# Reading a minibinder interface on a YhcH/YjgK/YiaL family protein

A tyrosine sat in the middle of the site, on a strand that ran into a lysine-bearing loop and a short acidic helix. It belonged to the target, a YhcH/YjgK/YiaL family protein from Prolixibacteraceae.

Target sequence: MSKEQMWFHEGGWFSKDEPKAHASINITEFYNHYHAHADRWTAVFEFLSKDLKSLDPGKYPLLGDQVFATVSEYSTKTPEEARWEAHRKYIDLQYLIEGEERMGQMPLSSALAPQQYDADKDLIFFGEQEGEYFTATPSCFFLFFPEDVHRPGILIEESKPVKKLVIKIAVAE

Starting minibinder, 77 residues: MPESLRDMTPAEFFELFLESLDDGPSEFAKRLLAAGAVSPEVADEMRRAAERYPDDPSMLYSNVLDIRRRGQRRARR

In silico complex, binder last:
Amino acid sequence: MSKEQMWFHEGGWFSKDEPKAHASINITEFYNHYHAHADRWTAVFEFLSKDLKSLDPGKYPLLGDQVFATVSEYSTKTPEEARWEAHRKYIDLQYLIEGEERMGQMPLSSALAPQQYDADKDLIFFGEQEGEYFTATPSCFFLFFPEDVHRPGILIEESKPVKKLVIKIAVAE
Amino acid sequence: MPESLRDMTPAEFFELFLESLDDGPSEFAKRLLAAGAVSPEVADEMRRAAERYPDDPSMLYSNVLDIRRRGQRRARR
Repeated sequence: MSKEQMWFHEGGWFSKDEPKAHASINITEFYNHYHAHADRWTAVFEFLSKDLKSLDPGKYPLLGDQVFATVSEYSTKTPEEARWEAHRKYIDLQYLIEGEERMGQMPLSSALAPQQYDADKDLIFFGEQEGEYFTATPSCFFLFFPEDVHRPGILIEESKPVKKLVIKIAVAE
Repeated sequence: MPESLRDMTPAEFFELFLESLDDGPSEFAKRLLAAGAVSPEVADEMRRAAERYPDDPSMLYSNVLDIRRRGQRRARR
């Protein structure tokens, strides 16, 4: 077991039993960024430990423009409505405060038909394609680094309301 | 005769959303309204969502989809 894997499984970076870090997280990327930018991750995990169910939808600045959160409520999407996306400037932490959704993931190297990167919005969309899917619940959070193309917000059996947290964590200095 | 709203496929809706990203937070709702694809009430809800989520366009996209579906359900009543 690598040093990064031991660090990840020990979980000393978060004080609560839940939400747990999802097994899909790129451990090496998380380890490296965590240790390079400890102040950003302190802000992340302090916010994640709050009473999240009580938060109103909107934007929450956590550390200047380096770390901010968005809380939102929406109904889950059909597959035809869902889109593959990636970011270059920010890492996504995605967490369902309430409800369930399906999330797709694939490596950036496998993603097809990329649209033009929008630097002002920090966003790339990709064409329809296969990927690996996970069920997201309040028991776990996900991290999507720039190499992680993701397709969130998909219904499981039928469209249902969710309350969702997304924390954006700056990649660069 | 009462006018029906233009029906848009998910792909058409997404393409219009993409086209509007650079033009400001209210532009998508304005274009949908001008195209006859949403009512004035739904367009106003979408405008407010764009103000609420200025720095997360993926989250905004999920919200405007939901706003449109809820508006469509109200219109069928």

The binder's fourth helix lay across that tyrosine, the target's Y74. The loop before this helix met the target's strands, while the first helix reached the target's R83 and F125. Each mutant was made from the working design, the best so far, and compared with it. All structures and shifts in binding came from computational prediction, and none was measured.

## 1. S62N

S62N, in the fourth helix, ranked higher than the start and became the working design. Like serine, asparagine rested against the target's Y74 and hydrogen-bonded to its K77, while the binder's Y61 lost contact with target R83. The amide may have fitted better, but the contacts did not explain the gain.

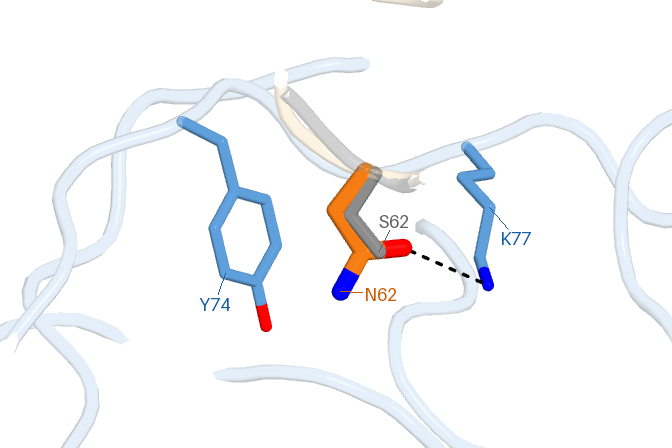
S62N beside target Y74 and K77, with the old side chain gray, the new one orange and target residues blue. Only one of the repeated predictions is pictured each time, with dashes for its possible hydrogen bonds; some don't hold up in repeat predictions, and the text doesn't count them.

## 2. L65Y

With L65Y, one turn along, the mutant was predicted to bind far more weakly. Leucine had lain against the target's K77 and E81. With tyrosine, the binder could not be placed reliably, so crowding by the ring was only a possible cause.

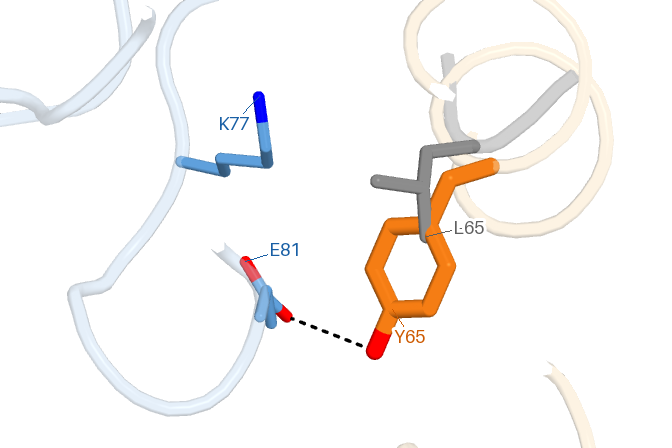
L65Y with target K77 and E81.

## 3. N62W

N62W scored below the working design, so asparagine stayed. Tryptophan touched the target's Y74, K77, E81, A82 and G153 but gave up the hydrogen bond to K77. The binder's D66 also traded its contacts with target S75 for a salt bridge to K77. Broader packing apparently did not repay the disturbed hydrogen bonds.

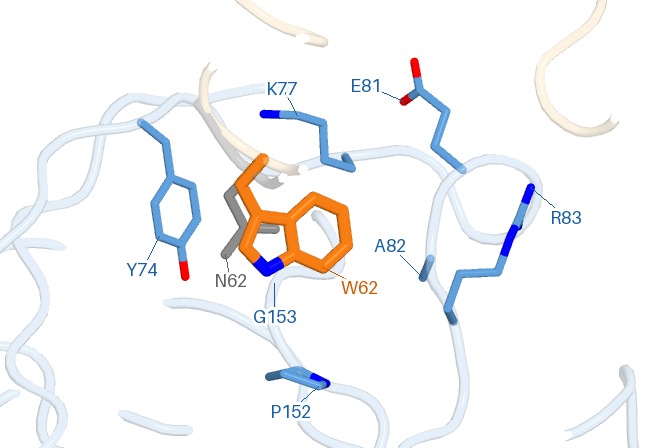
N62W among target Y74, K77, E81, A82 and G153.

## 4. Y53I

The loop change Y53I ranked far lower. Tyrosine had covered the target's T70 and S72 and hydrogen-bonded to S72, whereas isoleucine made no lasting contact. The salt bridge from binder D55 to target K59 also disappeared, suggesting that the tyrosine helped seat the surrounding loop.

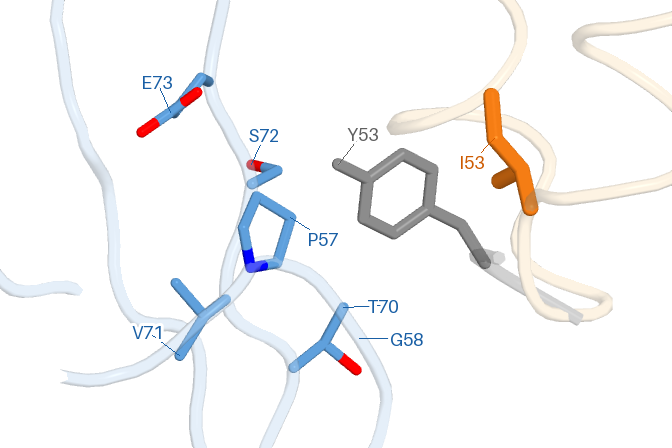
Y53I near target T70, V71 and S72.

## 5. L18Q

L18Q, in the first helix, was predicted to bind more tightly and was carried forward alongside S62N. Glutamine preserved leucine's contact with the target's F125 and added a hydrogen bond to its Q115. A side chain with a nonpolar stem and a polar tip probably suited both neighbours.

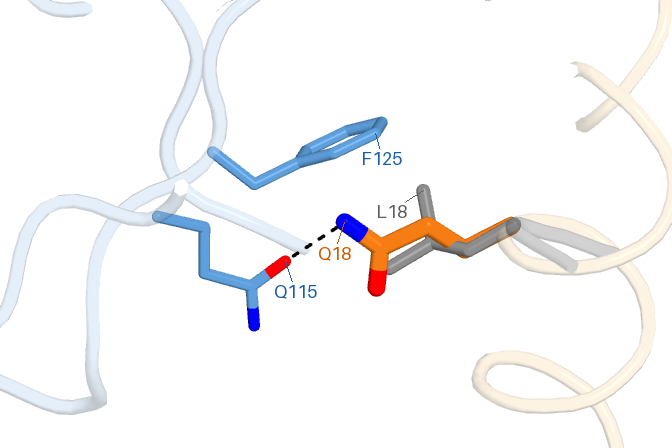
L18Q with target Q115 and F125.

## 6. E15D

E15D scored about level with the working design and was not kept. Neither acid at this first-helix position held steady contact with the target. Hydrogen bonds from binder P10 to target R83 and from binder D66 to target S75 dropped out at no evident cost.

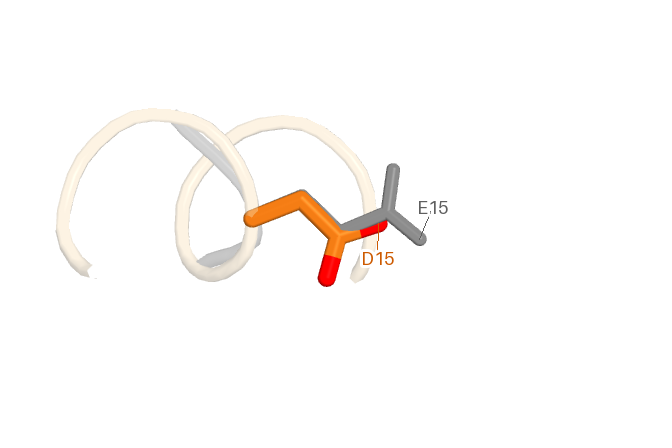
E15D, with no target residue near enough to draw.

## 7. Y53H

The Y53H mutant was expected to be a much weaker binder. Histidine only grazed the target's T70, V71 and S72, without tyrosine's hydrogen bond, and binder D55 no longer packed against target K59 and F68. Although aromatic and polar, the smaller ring seemed to lack the necessary reach.

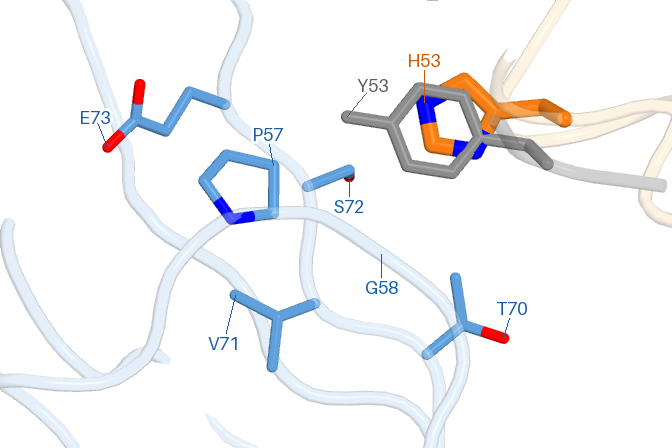
Y53H beside target T70, V71 and S72.

## 8. L65R

L65R scored far below the working design. Leucine's contacts with the target's K77 and E81 gave way to a complex too uncertain to interpret. Arginine could in principle pair with E81, but would bring positive charge near K77. Taken with L65Y, this suggested that the position suited a compact aliphatic side chain.

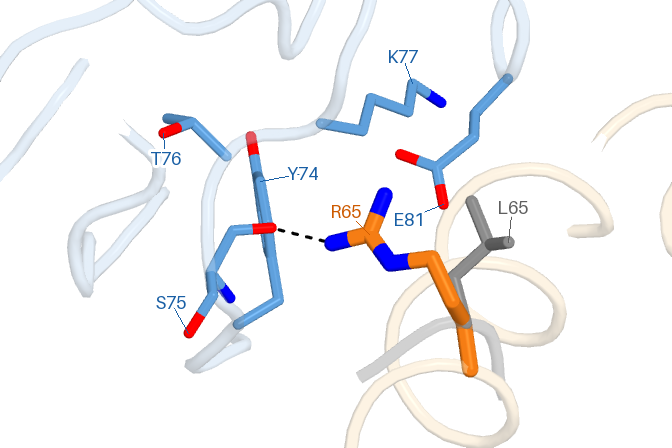
L65R near target Y74, K77 and E81.

## 9. Y61Q

Weaker binding was predicted for Y61Q, in the fourth helix. Tyrosine had hydrogen-bonded to the backbone of the target's E81, whereas glutamine merely brushed K77 and E81. Glutamine can also donate a hydrogen bond, but was probably too short to supply this one.

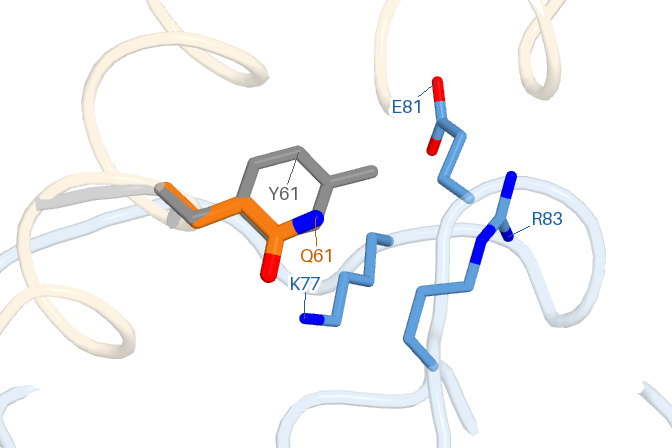
Y61Q with target K77, E81 and R83.

## 10. L21Y

The first-helix change L21Y ranked lower. Leucine had only skimmed the target's K121 and L123. Tyrosine settled against K121, and binder D22 gained a salt bridge to the same lysine. These added contacts left the decline unexplained.

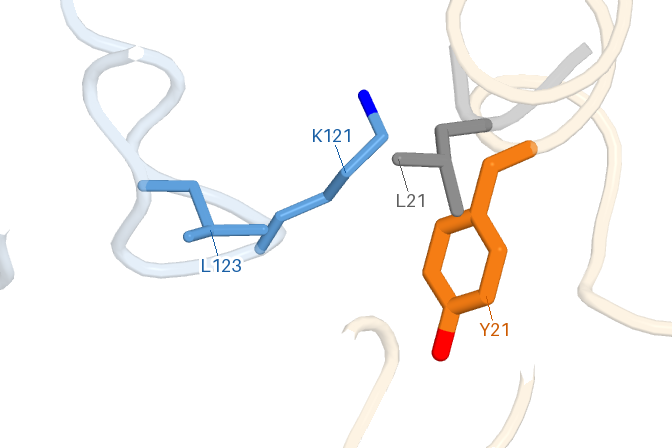
L21Y beside target K121 and L123.

## 11. D55L

D55L, in the binder's loop, was predicted to bind much more weakly. Aspartate had lain against the target's K59 and F68 and formed a salt bridge with K59, while leucine made only slight contact with target T70. Binder Y53 also lost its hydrogen bond to target S72, and binder Q18 came off target F125. The charge pair may have helped position the whole binder.

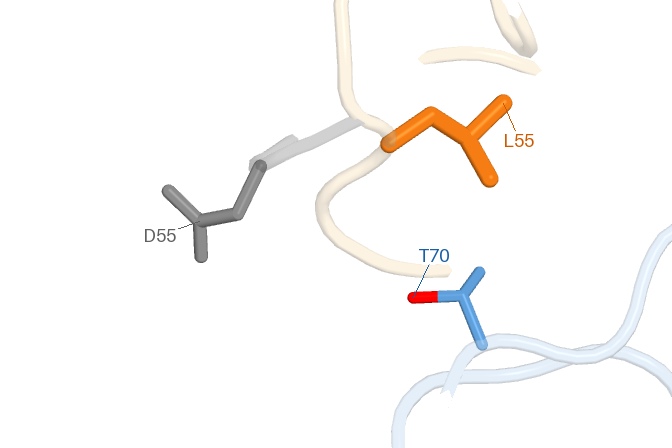
D55L near target T70, with the old binder laid onto the new pose.

## 12. M59V

A weaker binder was expected from M59V, in the fourth helix. Methionine had stretched across the target's T70, S72, Y74, K164 and V166, but valine reached only T70. Binder Y53 and N63 both lost their hydrogen bonds to target S72. The long, flexible side chain probably filled space that a short, branched one could not.

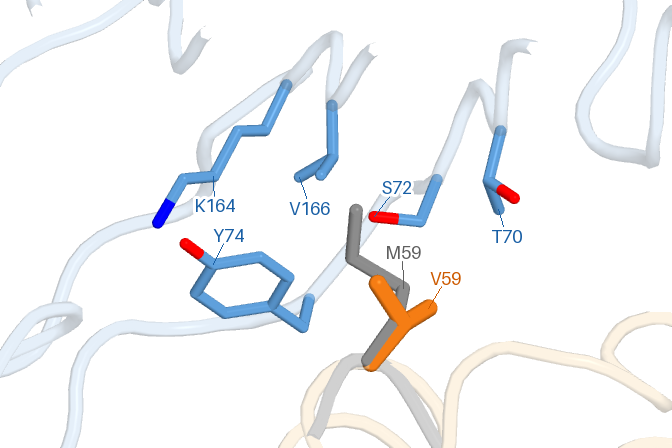
M59V among target T70, S72, Y74, K164 and V166.

## 13. A11S

A11S left the ranking essentially unchanged, and alanine was retained. Both residues sat on the first helix just within reach of the target's R83, and the added hydroxyl found no steady partner on the target.

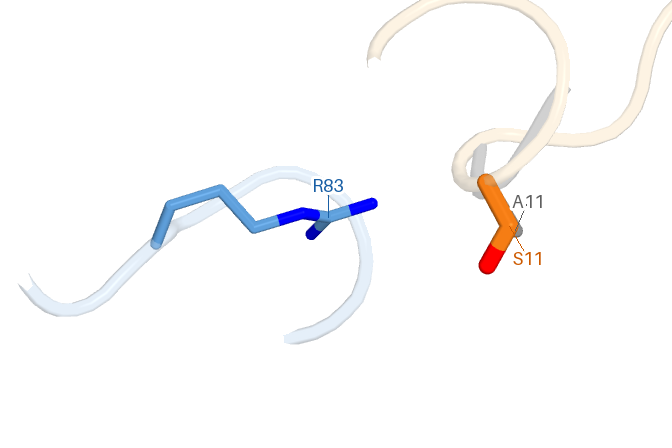
A11S beside target R83.

## 14. F14D

F14D scored below the working design. Phenylalanine, on the first helix, had nestled against the target's R83 and F125. Aspartate formed a salt bridge with R83 but abandoned F125, and binder P10, Q18 and Y61 lost their hydrogen bonds to the target. New contacts, including some to target K121, apparently could not replace the aromatic packing and those bonds.

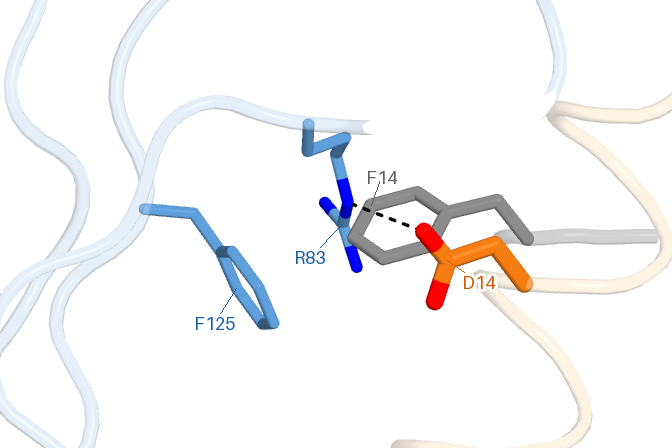
F14D with target R83 and F125.

## 15. A11Y

The A11Y mutant ranked lower. Despite its size, tyrosine touched the target's R83 as faintly as alanine had. Farther away, binder R69 lost its hydrogen bond to the backbone of target S75, but the local contacts offered no clear cause.

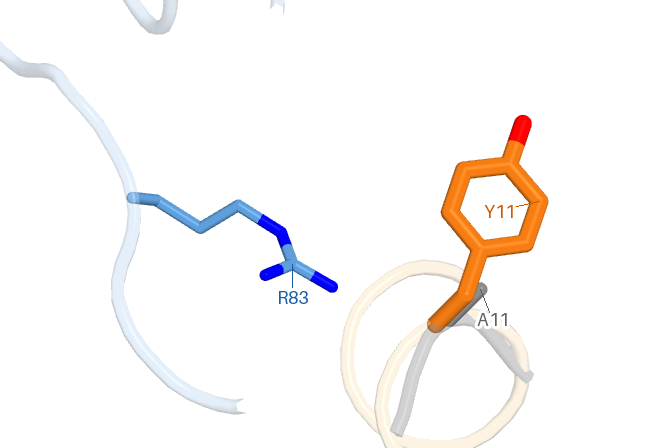
A11Y beside target R83.

## 16. S58R

Far weaker binding was predicted for S58R, early in the fourth helix. Serine had hydrogen-bonded to the target's E85. Although arginine complements that acid in charge, the mutant had no dependable modelled arrangement on the target. There may have been too little room for so long a side chain.

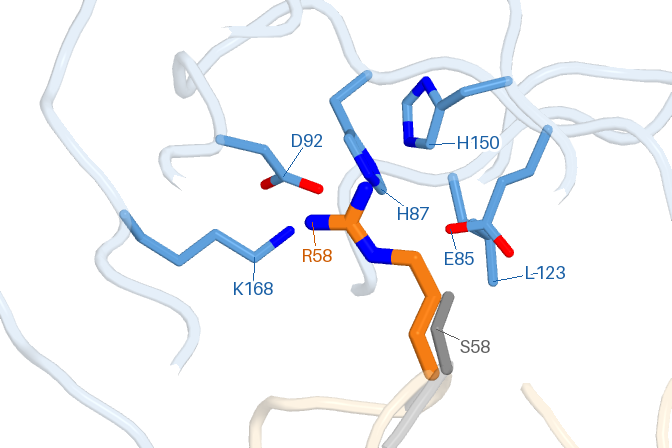
S58R laid onto the earlier design's pose, among target E85, H87, L123 and K168.

## 17. D22A

D22A ranked about even with the working design and was not adopted. Aspartate, on the first helix, had sat near the target's similarly charged D118, while alanine made no stable contact. Any repulsion relieved was probably small.

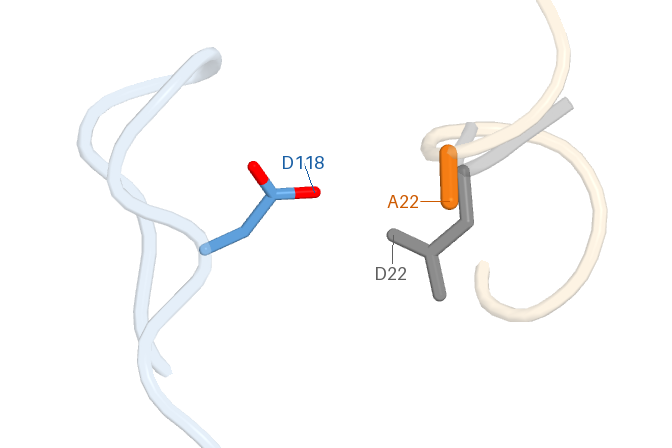
D22A near target D118.

## 18. Y53R

Y53R scored far below the working design. Tyrosine had packed against the target's T70 and S72, but with arginine no trustworthy binding geometry emerged. Like isoleucine and histidine, arginine seemed unable to stand in for a broad ring tipped with a hydroxyl.

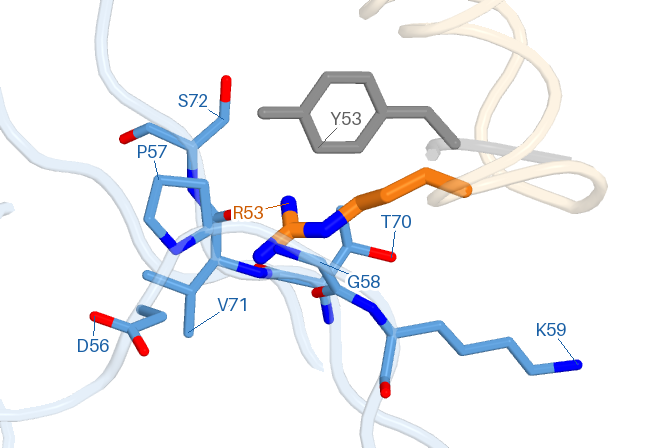
Y53R laid onto the earlier design's pose, near target K59, T70 and S72.

## What the target wanted from a binder

The best design carried S62N and L18Q. It ranked far higher than the start, and its interface was predicted with confidence.

Final sequence: MPESLRDMTPAEFFELFQESLDDGPSEFAKRLLAAGAVSPEVADEMRRAAERYPDDPSMLYNNVLDIRRRGQRRARR

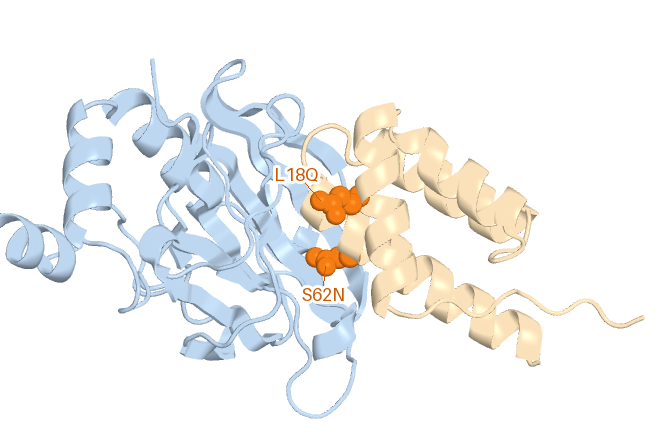
The final complex, with the target pale blue, the binder pale orange and the changed side chains, Q18 and N62, as orange spheres.

Against the target's strands, the predictions favored a binder with tyrosine at 53 to pack and hydrogen-bond at target S72, aspartate at 55 to pair with target K59, and a long, flexible methionine at 59. Elsewhere on the fourth helix, they favored a small serine at 58 facing target E85, tyrosine at 61 reaching the backbone of target E81, asparagine at 62 bonding to target K77, and a compact leucine at 65. On the first helix, they preferred phenylalanine at 14 against target R83 and F125, and glutamine at 18 bridging target F125 and Q115.

The predictions argued most strongly against replacing binder Y53, removing the charge at 55, or enlarging 58 or 65. Large aromatics at 11, 21 and 62 also ranked lower, while modest changes at 11, 15 and 22 made little difference. Added contacts alone were a poor guide: both favored changes placed a neutral amide where it preserved the old side chain's contacts.